# Reshaping a nanobody's grip on a putative pre-16S rRNA nuclease

The target is a putative pre-16S rRNA nuclease from Eubacteriales. Both chains are numbered sequentially as shown, not by an antibody scheme.

Target: MIMMSVDYGDVRTGVAFCDKSEVLASPYGVIHESYQPKLVQKLAKIAAEKGAQKIIVGLPVNMDGSYGFRCDACRELGKMLQETSGIEVDYQDERLTTVIAHDFLSANNVKGKKRKEKVDAVSAVLILQSYIDKNK

Starting nanobody: DVQLVESGGGLVQAGGSLGLSCAASGTISNNASRGWYRQAPGKQREMVATSSASGHTVYADSAKGRFTISRDNAKNTVYLQMNSLKPEDTAVYYCNYLRMTGELGARSYWGQGTQVTVSS

The predicted pose of the binder on its target:
Amino acid sequence: MIMMSVDYGDVRTGVAFCDKSEVLASPYGVIHESYQPKLVQKLAKIAAEKGAQKIIVGLPVNMDGSYGFRCDACRELGKMLQETSGIEVDYQDERLTTVIAHDFLSANNVKGKKRKEKVDAVSAVLILQSYIDKNK
Amino acid sequence: DVQLVESGGGLVQAGGSLGLSCAASGTISNNASRGWYRQAPGKQREMVATSSASGHTVYADSAKGRFTISRDNAKNTVYLQMNSLKPEDTAVYYCNYLRMTGELGARSYWGQGTQVTVSS
Repeated sequence: MIMMSVDYGDVRTGVAFCDKSEVLASPYGVIHESYQPKLVQKLAKIAAEKGAQKIIVGLPVNMDGSYGFRCDACRELGKMLQETSGIEVDYQDERLTTVIAHDFLSANNVKGKKRKEKVDAVSAVLILQSYIDKNK
Repeated sequence: DVQLVESGGGLVQAGGSLGLSCAASGTISNNASRGWYRQAPGKQREMVATSSASGHTVYADSAKGRFTISRDNAKNTVYLQMNSLKPEDTAVYYCNYLRMTGELGARSYWGQGTQVTVSS
């Protein structure tokens, strides 16, 4: 199944894809958009153009397992995405993916001003890979 | 290609301990994240413990204080020491390596799993 993942952020949103083999999750990029309805339109367009059959929205669950207002915002985004795109939306707990993303970038010598964008893109990759892994 | 082989599973009484190990064969970059997942019957696979590429450790809430992940990069081996085991820890335990590919993609590698059964 071709799937798209979304790491929703206030100003930067990471996007990743896998192909039908569901083996490799790859970064698509980062969308700079702070207005959620416009972000949803951009994401739905990308999903349609790439042929996504499912969209995975990361849930920033608090480390104690509780759900904060950030999780509510991500669920709202996912609901709007499903309504706008007609593509099935599912969710993935993303606790610690950002920490792991930073480690991957450091271990792969990623530096400079673009590191924040690469962290967001890699976080979307890790969200998608975690979803693939738990549905084995 | 990478092959992962888990060992150390078995039957243990509640309150007991088990040590799991996972040896990797083939070429694995030291920048891989290494971890343990488990899957109980009828449940989704869940992360138990992860040692990041830099050696930072992360535990699921259910494992904190009872389980310890460690790694030996020279032997390409990751370990999970499980103490104070409970019946709800009964599952197949899977070794996982998560590595970044070129162009910042990611790919997971899995072992075949080892059964851990905790009797009451």

Every structure and every binding outcome below was computed by a model; nothing was measured in the lab.

## Round 1: L104I and R107A

Both substitutions fell in CDR3 of the binder. In the starting design, the first template, Leu104 packed against Lys118 and Val122 of the target, while Arg107 lay against the target's Val23. Mutant L104I, R107A; the target binding was predicted to be diminished, and the template stayed as it was. The model settled on no reliable placement for this variant, so its contacts cannot explain the drop. One possibility is that Ala107 was too short to replace the long arginine.

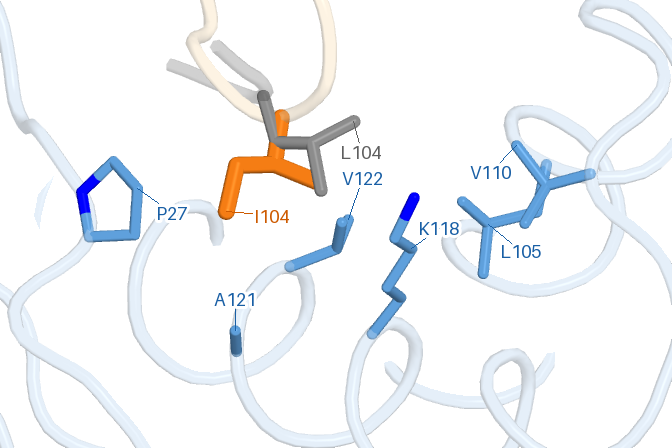
Close-up of L104I near the target's Pro27, Leu105, Val110, Lys118, Ala121 and Val122, with the old side chain in gray, the new one in orange and the target in blue. Dashes in these pictures mark polar contacts in a single prediction; a bond that most other predictions lack is treated as absent in the text.

## Round 2: A32I and R107K

Ala32, in CDR1, had no lasting contact with the target. Arg107 again started against Val23. With A32I and R107K, the binder was predicted to hold the target more firmly, and both substitutions entered the template. Ile32 now reached the target's Phe104 and Leu126, and Lys107 kept Val23. Some neighbors paid for this: binder residues Asn31 and Thr101 lost their packing on Ala107 and Leu24. The likely gain was the larger nonpolar side chain at 32 meeting nonpolar target residues, though the pair was tested only together.

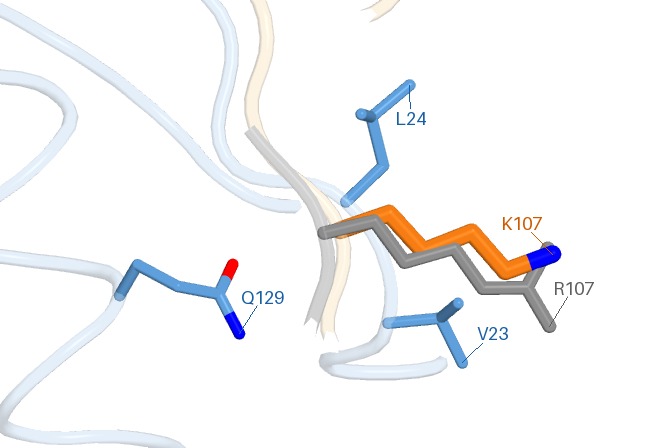
Close-up of R107K beside the target's Val23, Leu24 and Gln129.

## Round 3: S52H and G105W

Ser52, in CDR2, packed on the target's Asp103. Gly105, in CDR3, only grazed a strip of the target running from Leu24 to Pro27, plus Val125. As long as S52H and G105W were included, the binder was expected to underperform the template by a wide margin, so neither was kept. No dependable pose emerged, which leaves the cause open. Both new side chains were much bulkier than the old ones, and crowding is a reasonable suspicion.

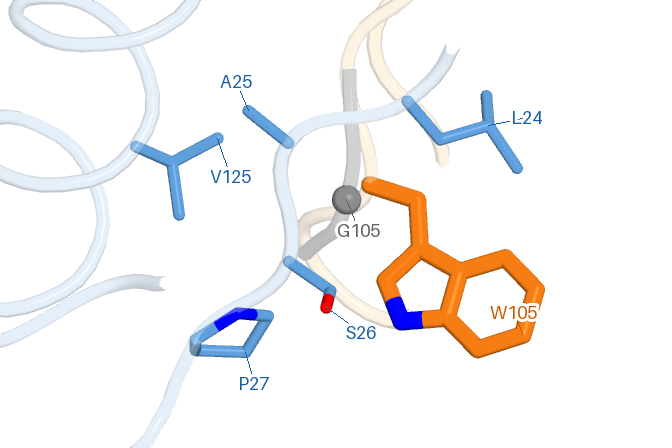
Close-up of G105W against the target's Leu24, Ala25, Ser26, Pro27 and Val125.

## Round 4: I32M and E103I

Ile32 packed on the target's Phe104 and Leu126; Glu103, in CDR3, made only light contact with Pro27. Against the template, I32M with E103I was predicted to leave a poorer binder, and the template was unchanged. Met32 lost its steady contacts altogether. Ile103 found new packing on the target's Lys118, but binder Leu104 let go of Val122. Methionine is nonpolar too, so the result hints that shape at position 32 mattered as well as greasiness.

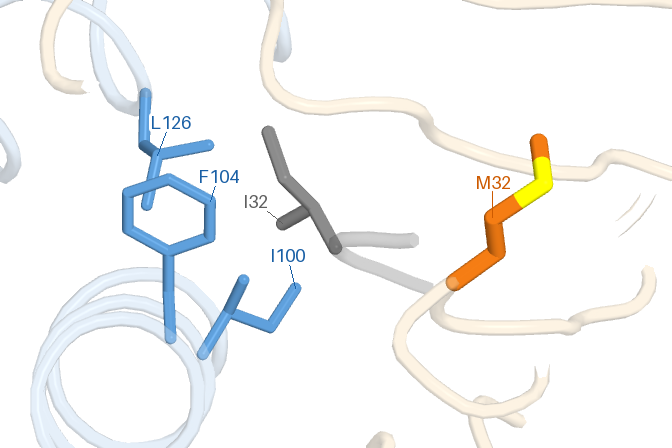
Close-up of I32M near the target's Ile100, Phe104 and Leu126.

## Round 5: I32N and E103N

The same two positions were changed again, starting from the same contacts: Ile32 on Phe104 and Leu126, Glu103 lightly on Pro27. Per the model, binding after I32N and E103N moved downward relative to the template, and both were dropped. Asn32 merely brushed Phe104, and Asn103 touched Pro27 no more closely than glutamate had. Lys107 also lost Val23, despite new packing by binder residues Asn31 and Ser33. A polar side chain was probably a poor match for the nonpolar surface facing position 32.

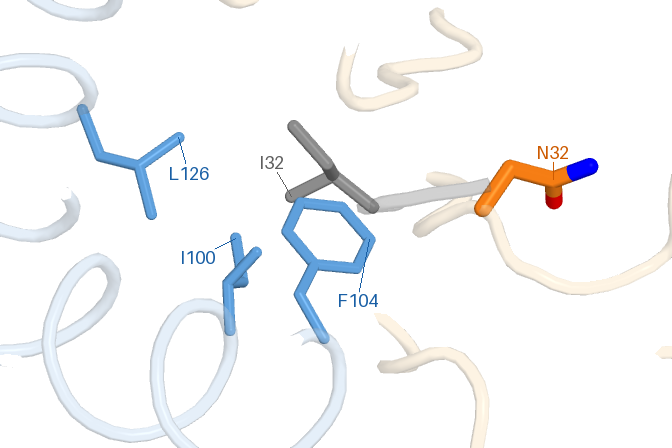
Close-up of I32N near the target's Ile100, Phe104 and Leu126.

## Round 6: A53G and V58P

Both positions lie in CDR2. Ala53 made a hydrogen bond to Asp103 through its backbone, and Val58 packed on the target's Leu96. The binder with A53G and V58P was predicted to bind the target less avidly than the template, which therefore stood. Pro58 still packed on Leu96, but Gly53 kept only a faint touch on Asp103. Farther away, Ile32 lost Leu126 and Trp110 lost Lys136. Glycine's lack of a side chain may have loosened this loop, though proline's part cannot be separated.

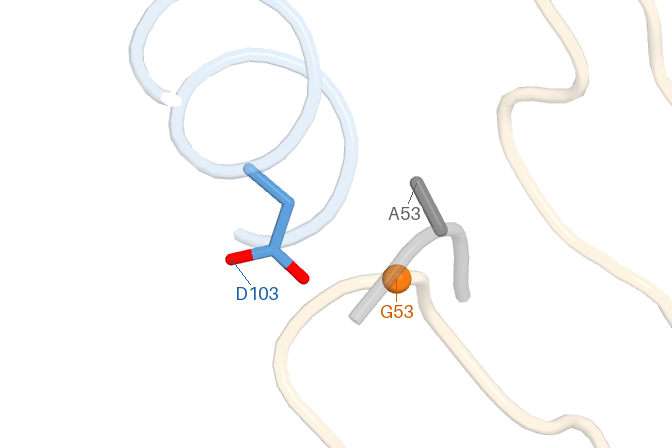
Close-up of A53G beside the target's Asp103.

## Round 7: S54R and G105F

Ser54, in CDR2, hydrogen-bonded to Asp103 through both its backbone and its side chain. Gly105 still only skimmed the target. Mutant S54R, G105F; the target binding was predicted to be enhanced, and both substitutions joined the template. Arg54 kept the backbone bond and packed on Asp103 and Ser106, while Phe105 settled against Leu24, Ser26 and Pro27. The likely benefit was a side chain where glycine had none, along with a positive charge near an acidic residue; the two effects were not separated.

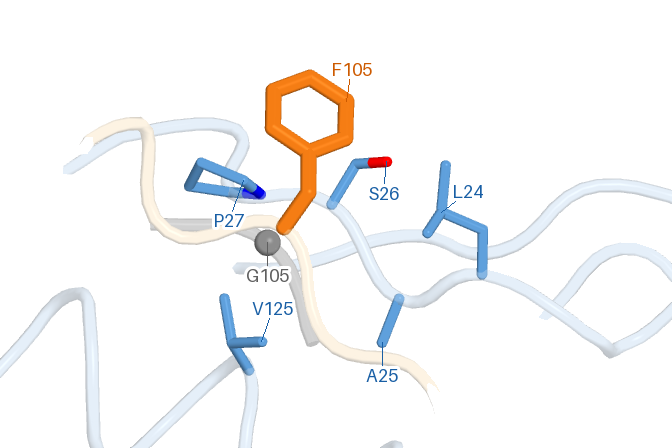
Close-up of G105F against the target's Leu24, Ala25, Ser26, Pro27 and Val125.

## Round 8: F105I and S108K

Phe105 now packed on Leu24, Ser26 and Pro27. Ser108, also in CDR3, hydrogen-bonded to the target's Gln129 and Asp133. With F105I and S108K, the binder was predicted to hold the target far less firmly, and neither was adopted. The model gave no trustworthy arrangement, so the contacts do not show why. Isoleucine lacks phenylalanine's flat aromatic ring, which may have cost packing at 105.

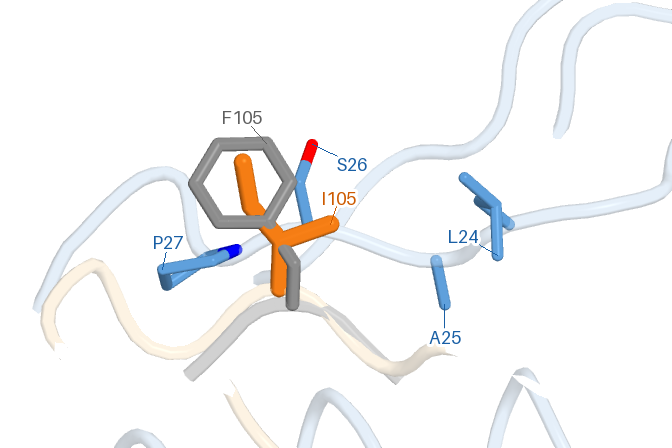
Close-up of F105I against the target's Leu24, Ala25, Ser26 and Pro27.

## Round 9: H56S and A106V

His56, in CDR2, hydrogen-bonded to Asp103 and packed on it. Ala106, in CDR3, paired backbone to backbone with the target's Ala25 and packed on Gln129. As long as H56S and A106V were included, the binder was expected to fall far behind the template, which was retained. Ser56 kept the hydrogen bond but not the packing. Val106 turned to Val125 and Leu126 and lost the pairing with Ala25. The bulkier valine probably disturbed that backbone contact.

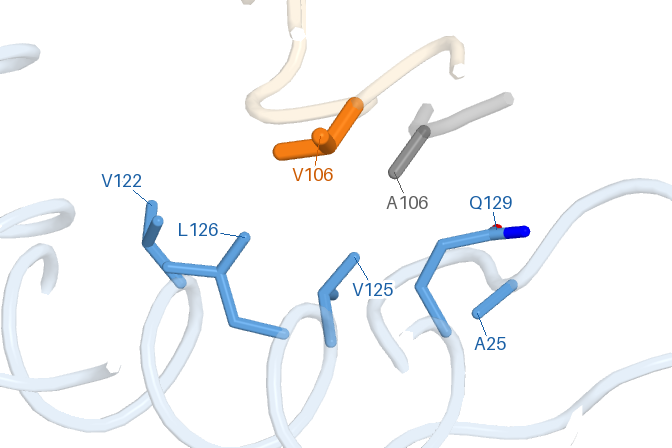
Close-up of A106V near the target's Ala25, Val122, Val125, Leu126 and Gln129.

## Round 10: I32M and T101W

Ile32 packed on Ile100 and Phe104 in this template, and Thr101, in CDR3, barely met Phe104. Against the template, I32M with T101W was predicted to leave a far poorer binder, and both were set aside. Met32 again had no steady contact. Trp101 gained packing on Leu24, yet Arg45 lost Lys134 and Lys64 lost its hydrogen bond to the backbone of Met63. One new aromatic contact apparently did not make up for these losses.

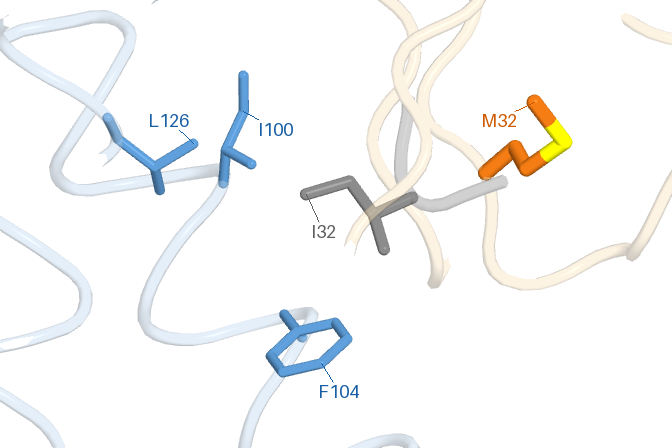
Close-up of I32M near the target's Ile100, Phe104 and Leu126.

## Round 11: R54A and K107Q

Arg54 held Asp103 through a backbone hydrogen bond and packed on Asp103 and Ser106; Lys107 lay on Val23. Per the model, binding after R54A and K107Q moved neither up nor down relative to the template, and the template was kept. Ala54 still packed on Asp103, and Gln107 still packed on Val23. The positive charges at these two positions were seemingly not essential.

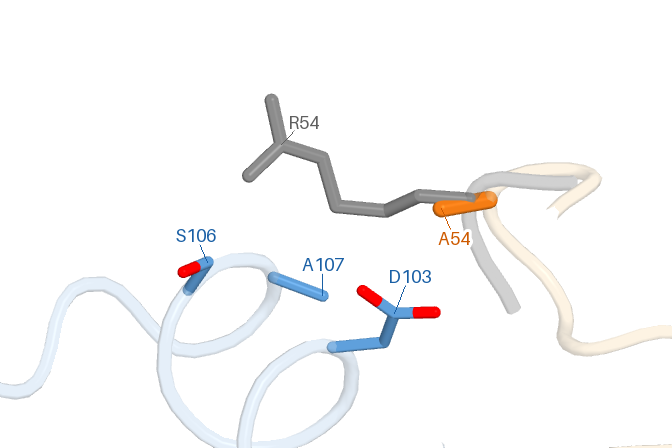
Close-up of R54A near the target's Asp103, Ser106 and Ala107.

## Round 12: I32V and S108G

Ile32 packed on Ile100 and Phe104, and Ser108 hydrogen-bonded to Gln129 and Asp133. The binder with I32V and S108G was predicted to bind the target far less avidly than the template, so neither was carried forward. No credible pose was available to show what changed. Glycine has no side chain with which to hydrogen-bond, and valine is smaller than isoleucine; either loss could have contributed.

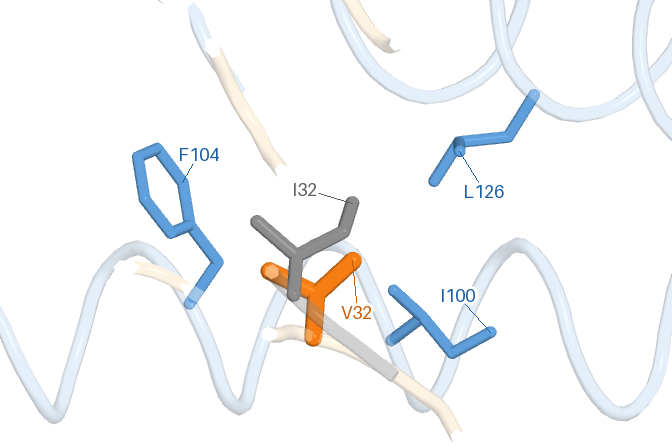
Close-up of I32V near the target's Ile100, Phe104 and Leu126.

## Round 13: R54L and K107R

The starting contacts were those of round 11: Arg54 on Asp103 and Ser106, Lys107 on Val23. Mutant R54L, K107R; the target binding was predicted to be diminished, and the template remained. Leu54 packed on Asp103 and Ala107 but lost the backbone hydrogen bond. Arg107 kept Val23 and added Leu24, while Met100 lost Val125 and Leu126. Missing charge at 54 cannot be the whole story, since alanine there had accompanied no drop.

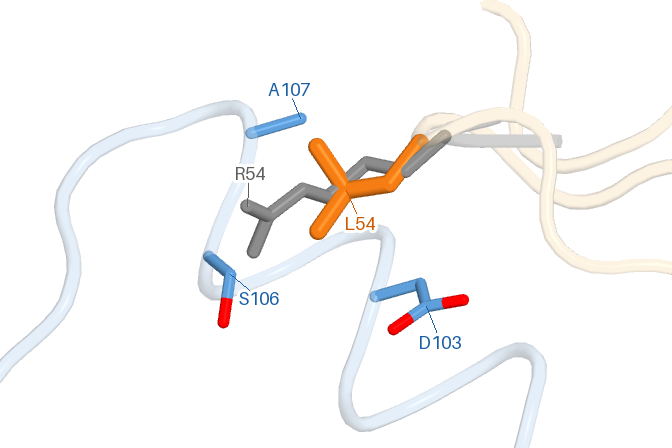
Close-up of R54L near the target's Asp103, Ser106 and Ala107.

## Round 14: T101M and L104M

Thr101 scarcely met Phe104, whereas binder Leu104 packed on the target's Pro27, Phe104, Ala121 and Val122. With T101M and L104M, the binder was predicted to hold the target far less firmly, and both were discarded. Met101 found no steady partner, and Met104 only grazed Ala25 and Pro27. Arg45 also lost its backbone pairing with Lys134. Flexible methionine probably filled the nonpolar pocket around position 104 less well than leucine.

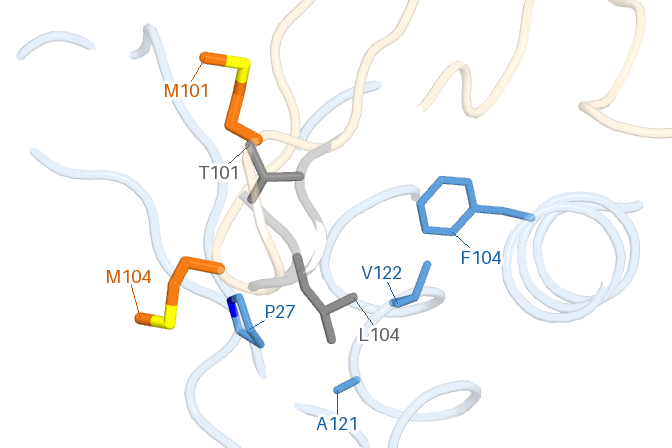
Close-up of L104M and T101M near the target's Pro27, Phe104, Ala121 and Val122.

## Round 15: A53I and L98K

Ala53 touched Asp103 only lightly, and Leu98, in CDR3, packed on Gln129. As long as A53I and L98K were included, the binder was expected to outbind the template, and both were carried forward. Ile53 packed on Asp103 and Ala107, while Lys98 formed a salt bridge with the target's Asp133. Arg54 gave up its backbone hydrogen bond. Opposite charges at 98 and added bulk at 53 both plausibly helped, but their shares are unknown.

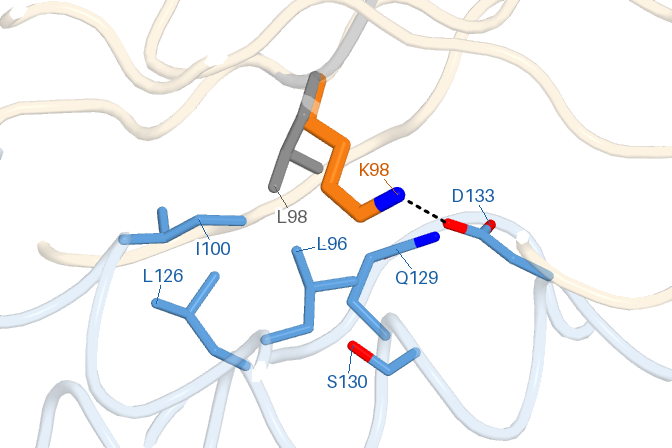
Close-up of L98K near the target's Leu96, Ile100, Leu126, Gln129, Ser130 and Asp133.

## Round 16: S52T and L104F

Ser52 hydrogen-bonded to Asp103 and packed on it; binder Leu104 sat among Pro27, Phe104, Ala121 and Val122. Against the template, S52T with L104F was predicted to leave an essentially unchanged binder, and the template was not replaced. Thr52 kept its hydrogen bond and added Val99 and Ile100. Phe104 of the binder exchanged Pro27 for Lys118, and Arg54 lost its salt bridge with Asp103. Gains and losses may simply have balanced.

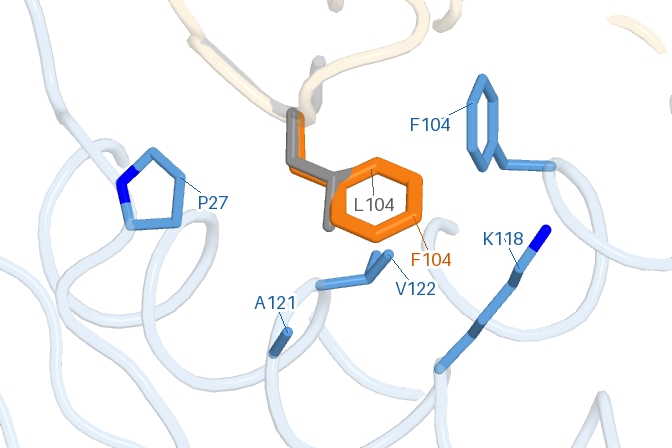
Close-up of L104F near the target's Pro27, Phe104, Lys118, Ala121 and Val122.

## The overall best

The best design was the template set in round 15, carrying A32I, A53I, S54R, L98K, G105F and R107K. It was predicted to bind far better than the starting nanobody.

Final nanobody: DVQLVESGGGLVQAGGSLGLSCAASGTISNNISRGWYRQAPGKQREMVATSSIRGHTVYADSAKGRFTISRDNAKNTVYLQMNSLKPEDTAVYYCNYKRMTGELFAKSYWGQGTQVTVSS

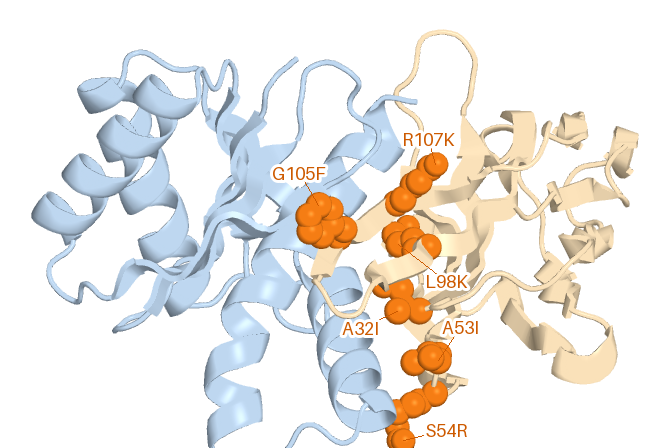
The whole final complex, with the target in pale blue, the binder in pale orange and the side chains that differ from the start as orange spheres.

## What this target wants from a binder

All substitutions were tested in pairs, so these lessons are what the predictions favor, not proof about single residues.

At position 32, they favor isoleucine against the target's Ile100 and Phe104; methionine, asparagine and valine all appeared in weaker pairs. Position 104 wants a large nonpolar side chain: leucine served best, phenylalanine came with no loss, and isoleucine and methionine came with declines. At 105, phenylalanine suits the Leu24 to Pro27 strip, while tryptophan and isoleucine accompanied large drops.

The target's Asp103 is the focus for CDR2. Serine or threonine at 52 and histidine at 56 can hydrogen-bond to it, and isoleucine at 53 packs beside it. Arginine at 54 fits its charge, but alanine was tolerated and leucine is the doubtful choice. Near the target's Asp133, lysine at 98 and serine at 108 look favorable; lysine or glycine at 108 is best avoided.

Position 107 accepts lysine or glutamine against Val23, with alanine and arginine less promising. Keep alanine at 106, where the backbone pairs with Ala25, and avoid swapping Thr101 for tryptophan or methionine.